Student: The site on this target, the putative HTH-type transcriptional regulator YpoP from Bacillales, includes the isoleucine that ends the chain. What are we starting from?

Tutor: A nanobody, numbered straight along its chain, as is the target. All structures and binding effects here come from computation, not experiment.

Student: Here is the target: MSTRQELLHELEISLRTLIRKLRKELQSVLGETISIGDFFVLKQLREKGPQTVSELAQELEVSASHITNVTDRLVNKGWVERQRSRRDKRVVELRITNEGETTIRELEEKKRAYFQHRFESLTTEEIETMTRLFQKLI

And the starting nanobody: EVQLVESGGGLVQPGGSLRLSCAASDYISSNYIMGWYRQAPGKGREFVAAIAYSGLATYADSVKGRFTISRDNSKNTVYLQMNSLRAEDTAVYYCAAINGYLFGGRYWGQGTQVTVSS

Modelled complex:
């Protein structure tokens, strides 16, 4: 077995373990307010503005039915609303509400604080290196 | 849907320079990583360079020191300055926009031909 093969195996285990921990920890930070998945859909609408279910599904590489379920939850919480497009009235767009804006802003602050603390054991140089390595792989 | 339009390709002598541009049709948010890839005849598409919204840039070893990626977020445009060009840099160069925070979509431009020949 090559040394490269051994290192790739160790990397796989470490990566899987880290991802599982980060997801669990981030969900704890968001609390009962919102799931991680729903958070990113809300963030997408804030940053890109109104989008259809199809556009969100394509953008996020998930099924349209998944986006419909997420957006139904967000509409029920009053953070997203459905509107007919000004450009084509047959098209229904999803847009963030004022309450959604306030909520996402508060959650972004919690997420920022979490990441700042979570990666305190790494130097700035290590963070830059890790980011560059991930850029090569995505 | 994001549409990407590359420009700036052409024929150049070895040692020459070219500057590629990639204009995006829609706002490219901080969730996107922008990049350049290339494909030579008979080969797969390979990574050339990527740049995060913050400006943090990453390069393939084969182009490091010769190529510089940059982005102007106000213009939704990404650039690739290619210096000291070699014959092996001959390829179709593609701009890419990758949603970096989720299993996000990847958008490709149509490609621009770069040919390095004496």
């Amino acid at each position: 077995m090559s040394t490269r093969q051994e290192l790739l195996h160790e990397l796989e285990i470490s990566l899987r373990t880290l991802i599982r921990k980060l997801r669990k920890e981030l969900q704890s930070v968001l609390g009962e307010t919102i799931s991680i998945g729903d958070f990113f859909v809300l963030k997408q609408l804030r940053e890109k503005g109104p989008q259809t279910v199809s556009e969100l599904a394509q953008e996020l590489e998930v099924s349209a039915s998944h986006i419909t379920n997420v957006t139904d939850r967000l509409v029920n919480k009053g953070w997203v609303e459905r509107q007919r497009s000004r450009r084509d009235k047959r098209v229904v767009e999803l847009r963030i509400t004022n309450e959604g804006e306030t909520t996402i802003r508060e959650l972004e602050e919690k997420k920022r604080a979490y990441f700042q603390h979570r990666f305190e054991s790494l130097t700035t140089e290590e963070i830059e290196t890790m980011t560059r390595l991930f850029q090569k792989l995505i | 849907e994001v549409q990407l339009v590359e420009s700036g390709g052409g024929l150049v002598q070895p040692g020459g320079s070219l500057r590629l541009s990639c204009a995006a049709s829609d706002y490219i948010s901080s969730n996107y990583i922008m990049g350049w890839y290339r494909q030579a005849p008979g080969k797969g598409r390979e990574f050339v360079a990527a740049i995060a919204y913050s400006g943090l840039a990453t390069y393939a070893d084969s182009v490091k020191g010769r190529f510089t990626i940059s982005r102007d977020n106000s213009k939704n445009t990404v650039y690739l300055q290619m210096n000291s060009l070699r014959a092996e840099d001959t390829a179709v160069y593609y701009c890419a926009a990758i949603n970096g925070y989720l299993f996000g979509g990847r958008y490709w431009g149509q490609g621009t031909q770069v040919t390095v020949s004496s």

How do they meet?

Tutor: The binder's CDR2 lies against the target's helix around Q135, and binder Y37 and R106 hydrogen-bond to the backbone of the terminal I138. CDR3 reaches target F40 and E59, and CDR1 target E47 and E59.

Student: The first trial is A50T+I51L+A57W, in CDR2. A50 grazes target Q135, A57 grazes R132 and Q135, and I51 has no steady contact. What happens?

Tutor: It is predicted to bind better and becomes the running best. T50 hydrogen-bonds to target Q135, while W57 packs on R132 and bonds to it through its own backbone. Filling out these loose contacts may outweigh losing binder R106's bond to I138.

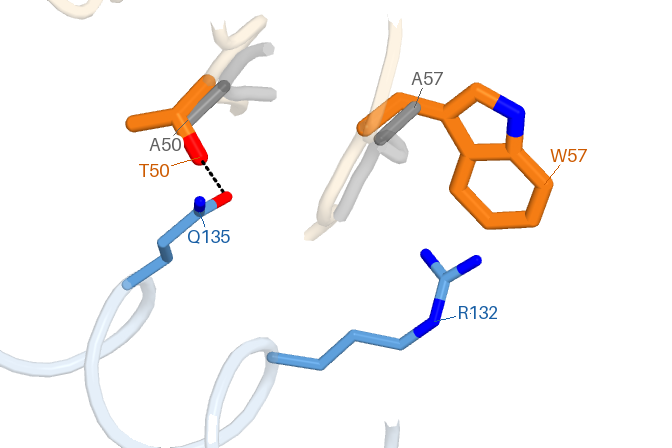
A57W and A50T beside target R132 and Q135, with old side chains gray, new ones orange and the target blue. Only one of the repeated predictions is pictured each time, with dashes for its possible hydrogen bonds; the discussion ignores those that don't recur across predictions.

Student: And L56G+Y59L+G105A? L56 rests on target T131, Y59 brushes K136, and G105 brushes E59 and E61.

Tutor: That comes out far behind in the prediction, with no reliable pose. Glycine removes leucine's packing surface, one possible cause.

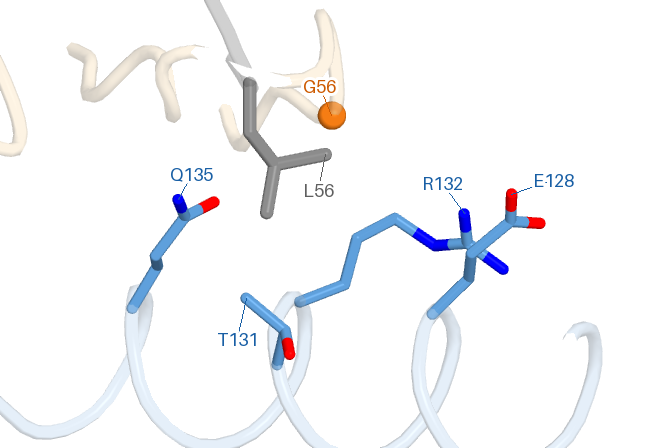
L56G with target E128, T131, R132 and Q135.

Student: What of N31D+Y101W+Y107D? N31 now has no steady partner, Y101 lies against target F40, K43, Q44, E47 and L60, and Y107 bonds to and packs on E59.

Tutor: It is a much poorer predicted binder, and its placement is uncertain. Aspartate at 107 might repel target E59.

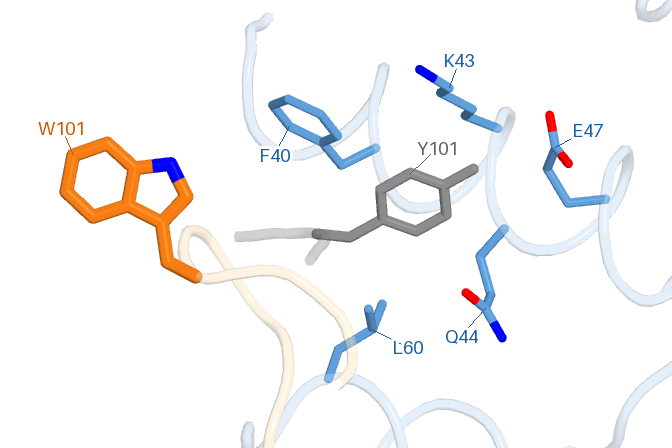
Y101W with target F40, K43, Q44, E47 and L60.

Student: Next is I33V+A52Y+L56R. I33 sits against target I138, A52 skims Q135, and L56 meets T131.

Tutor: The set is predicted to be very damaging. No dependable pose emerges, so crowding by tyrosine or arginine is only a guess.

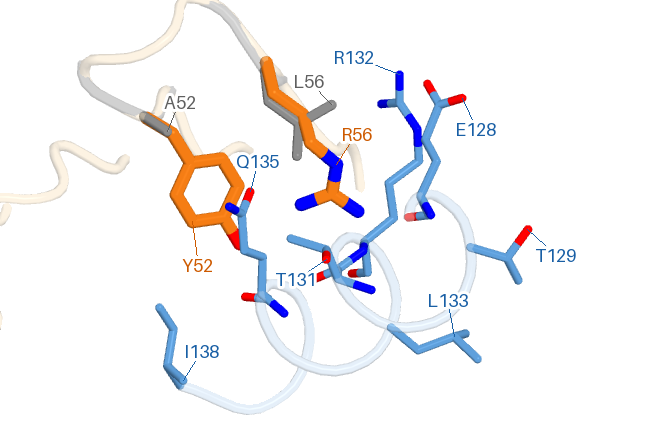
L56R and A52Y near target T131, R132 and Q135.

Student: How about N31D+T50S+A52T? N31 lacks a steady contact, T50 hydrogen-bonds to target Q135, and A52 skims it.

Tutor: This comes out far ahead in the prediction and becomes the running best. D31 forms a salt bridge with target K43, though acidic E47 and E108 are nearby. S50 keeps the bond to Q135, and S50, T52 and framework F47 all pack on it. L56's backbone gains a bond to Q135 as T58 loses one. The charge pair and the snugger fit may both help.

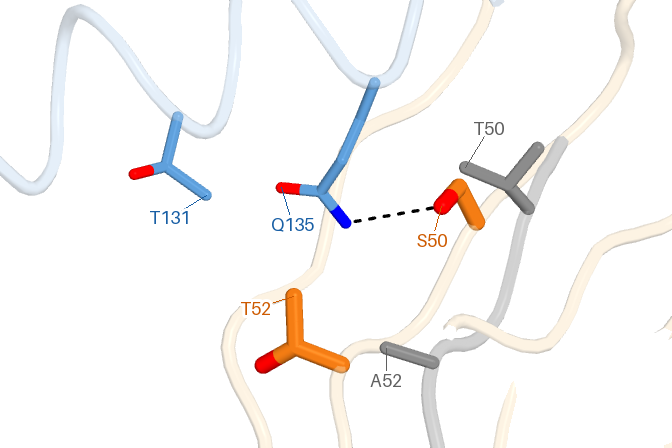
T50S and A52T beside target T131 and Q135.

Student: From there, S50T+L102V+F103Q? S50 holds target Q135, L102 covers G37, F40 and L60, and F103 lies on E61 and V62, pairing backbones with L60.

Tutor: It is predicted to bind much worse. T50 keeps both contacts with Q135, but V102 shifts to target E47, and Q103 moves to F40, L60 and Q44. Smaller or more polar side chains seem to unseat CDR3.

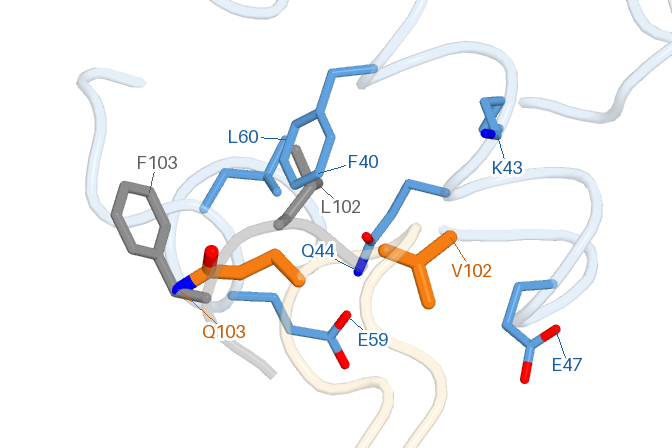
L102V and F103Q near target F40, Q44, E47 and L60.

Student: Then L56D+N99S+G105I. L56 now packs on target E128, T131 and R132, N99 grazes Q44, and G105 pairs backbones with E59.

Tutor: The prediction puts it far behind, without a trustworthy pose. Aspartate may clash in charge with target E128, and isoleucine may hinder the backbone pairing.

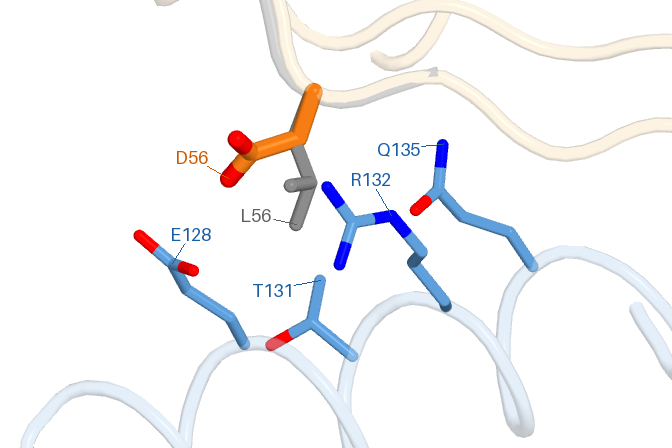
L56D with target E128, T131, R132 and Q135.

Student: And T52Q+T58V+N99H? T52 leans on target Q135, T58 on R132 and Q135, and N99 brushes Q44.

Tutor: A far poorer predicted binder, again with no settled pose. Both threonine hydroxyls disappear, but their role is unclear.

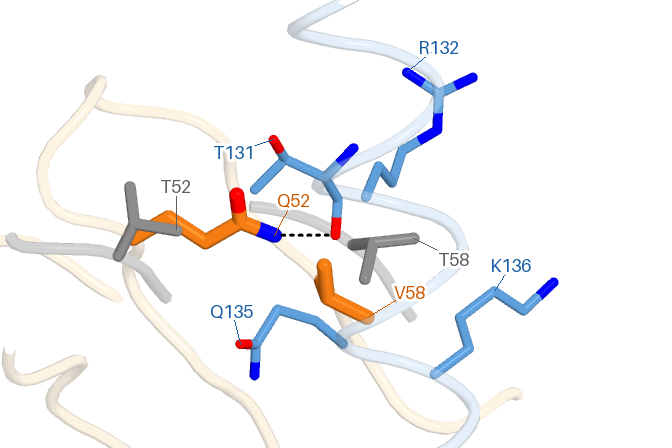
T58V and T52Q near target R132 and Q135.

Student: What about S50F+L102P+R106Y? S50 bonds to target Q135, L102 covers G37, F40 and L60, and R106 again bonds to I138's backbone.

Tutor: Together they are predicted to be strongly damaging. F50 packs on Q135 and I138 but cannot hydrogen-bond, P102 keeps only F40, and Y106 just grazes I138. Binder D31's salt bridge goes too. The added bulk apparently fails to repay these losses.

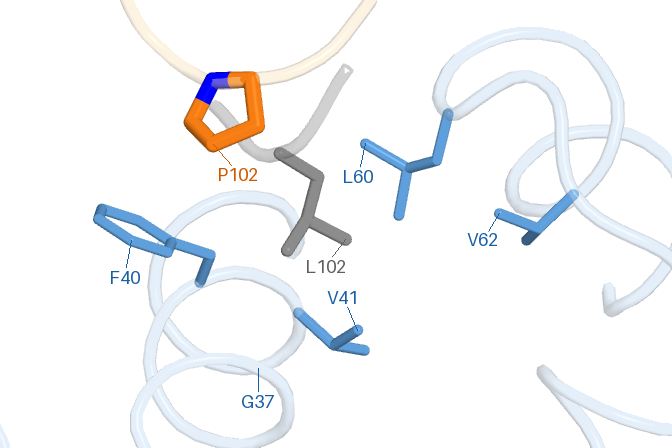
L102P with target G37, F40, V41, L60 and V62.

Student: Consider L56W+Y59P+G105D. L56 spans target E128, T131 and R132, Y59 skims K136, and G105 bonds to E59's backbone.

Tutor: Predicted binding is far worse, and the pose is unresolved. Proline could distort the binder's strand, and aspartate could repel target E59.

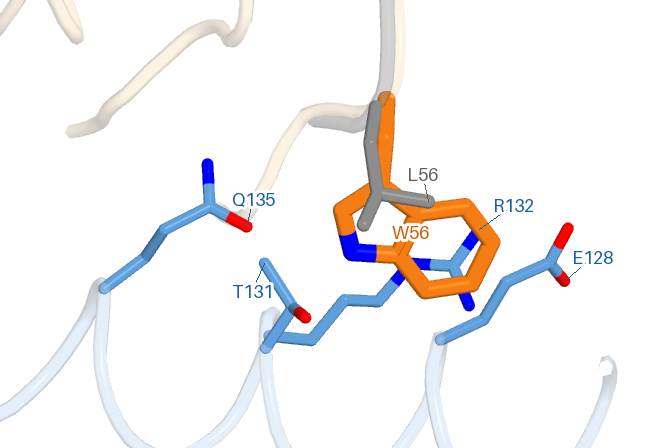
L56W with target E128, T131, R132 and Q135.

Student: And W57Q+N99H+G104H? W57's backbone bonds to target R132, N99 grazes Q44, and G104 pairs backbones with L60.

Tutor: It falls well behind in the prediction. Q57 keeps its bond and H99 skims target E47. H104 trades the L60 pairing for bonds to E59 and E61, while binder S50 and T52 stop packing on Q135. The new bonds may come at the expense of overall fit.

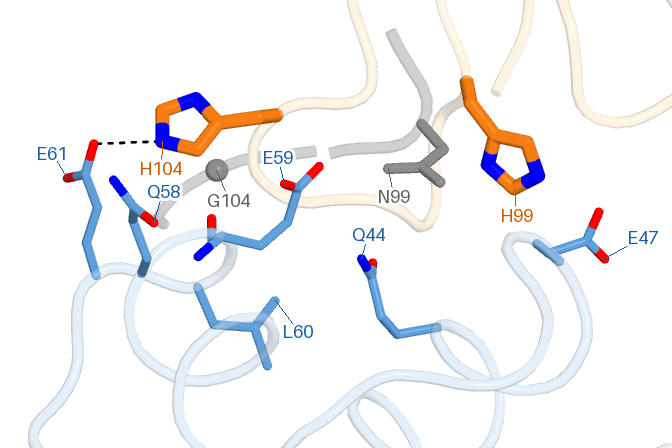
G104H and N99H near target E47, E59, L60 and E61.

Student: Next, Y59E+N99Q+F103D. Y59 and N99 lightly touch target K136 and Q44, while F103 engages L60, E61 and V62.

Tutor: This is a much poorer predicted binder. The binder's E59 forms no salt bridge with K136, Q99 stays peripheral, and D103 only brushes target E61. Putting an acid in place of a ring beside that glutamate probably hurts.

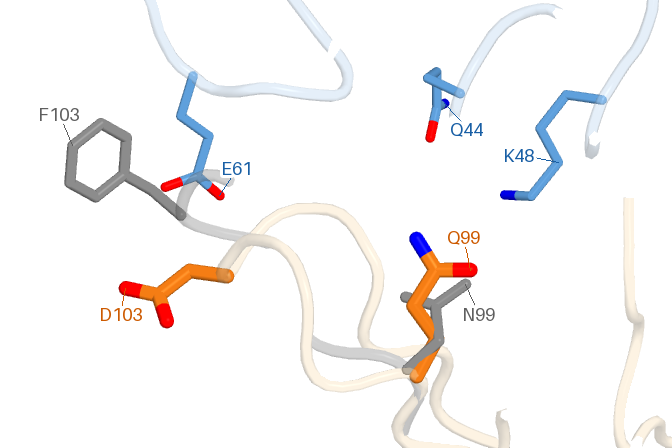
F103D and N99Q near target Q44, K48 and E61.

Student: What of Y32L+L56I+G104S? Y32 skims target E47 and K48, L56 lies along E128, T131 and R132, and G104 bonds to L60.

Tutor: It is predicted to bind far worse. I56 preserves leucine's contacts, but L32 has no steady partner and S104 loses the L60 bond. As with histidine, a side chain at 104 may disturb the pairing.

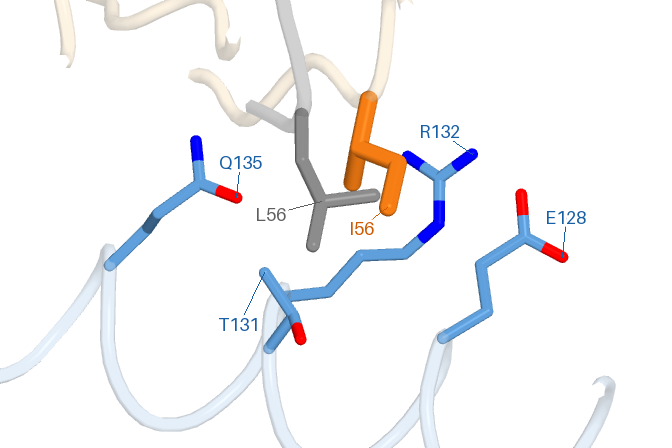
L56I with target E128, T131, R132 and Q135.

Student: L51I+T52A+W57A restores three starting residues. L51 grazes target Q135, T52 packs on it, and W57's backbone bonds to R132.

Tutor: The reversal is predicted to be highly damaging. A57 keeps the bond, but I51 and A52 have no steady contact, and binder S50 and L56 each lose a contact with Q135. That suggests these CDR2 residues work together.

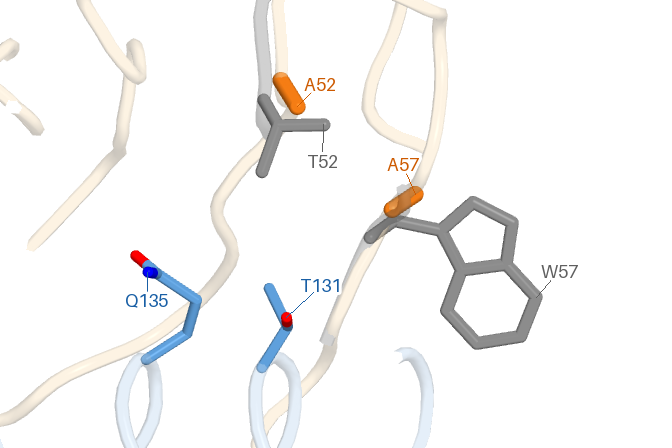
W57A and T52A beside target T131 and Q135.

Student: And Y101F+G104D+R106K? Y101 rests on target F40, K43 and Q44, G104 bonds to L60, and R106 to I138.

Tutor: It lands far behind in the prediction. All three new residues merely brush the target, and binder D31 loses K43. Even conservative swaps may loosen CDR3, though replacing G104 could be enough.

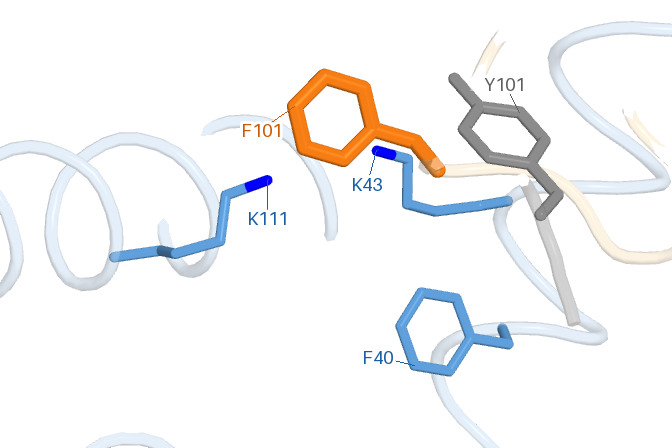
Y101F with target F40, K43 and K111.

Student: How about S29K+I33Y+Y59F? S29 hydrogen-bonds to target E47, I33 packs on I138, and Y59 skims K136.

Tutor: Predicted binding is much worse. K29 bonds to E47's backbone with no salt bridge, and F59 stays marginal. Y33 meets both Q135 and I138, perhaps displacing binder S50 and Y37, which lose their packing there.

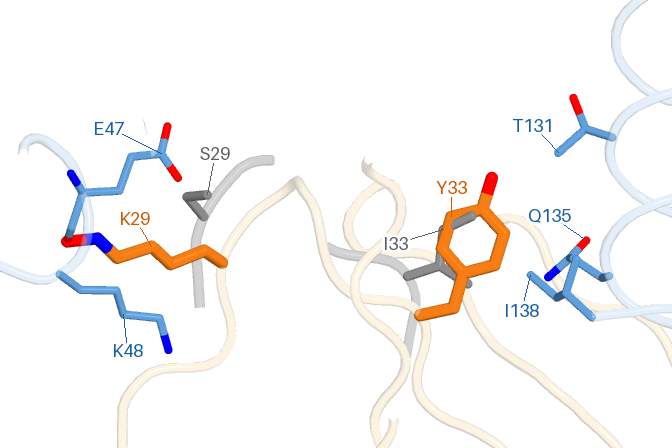
I33Y and S29K near target E47, Q135 and I138.

Student: Then L56Q+L102H+Y107A. L56 covers target E128, T131 and R132, L102 covers G37, F40 and L60, and Y107 bonds to Q44 and E59.

Tutor: That is a far poorer predicted binder, with no credible pose. Losing two leucines and a ring plausibly weakens packing in both loops.

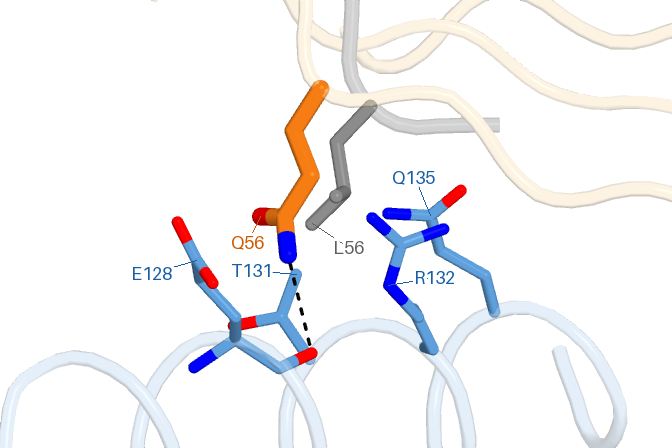
L56Q with target E128, T131, R132 and Q135.

Student: And D31Y+S50Y+L56M? D31 pairs with target K43, S50 bonds to Q135, and L56 lies on E128, T131 and R132.

Tutor: These are predicted to be severely damaging, and the pose is in doubt. Tyrosine cannot form the salt bridge and may be too large at 50.

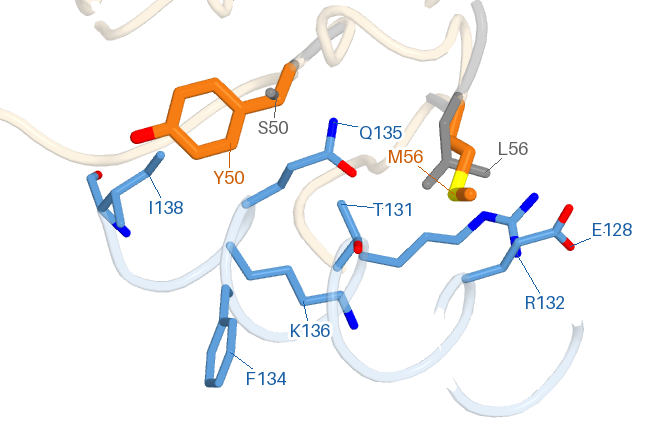
L56M and S50Y near target T131, R132, Q135 and I138.

Student: Which design is best overall?

Tutor: The one carrying N31D+A50S+I51L+A52T+A57W. It is predicted to bind far better than the start, with a confidently modelled interface: EVQLVESGGGLVQPGGSLRLSCAASDYISSDYIMGWYRQAPGKGREFVASLTYSGLWTYADSVKGRFTISRDNSKNTVYLQMNSLRAEDTAVYYCAAINGYLFGGRYWGQGTQVTVSS

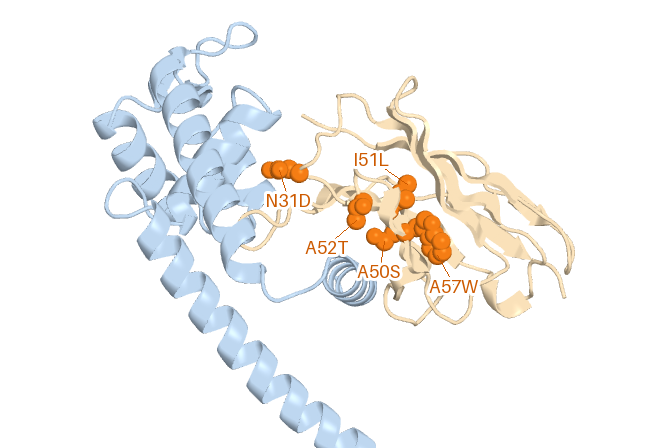
The whole final complex, target pale blue and binder pale orange, with side chains that differ from the start as orange spheres.

Student: So what does this target want?

Tutor: Mutations always came in threes, so single preferences are inferences. Around target Q135, the predictions favor small hydroxyl residues at binder 50 and 52, with L56, W57 and T58 along the helix. They favor aspartate at 31 for target K43, and I33, Y37 and R106 around the terminal I138.

In CDR3, they favor Y101 and L102 against target F40, then F103, G104 and G105 pairing backbones with target L60 and E59, backed by Y107. They argue against rings at 50, side chains at 104 or 105, acids near target E59 and E61, and giving up the hydrophobic packing at 56, 102 and 103.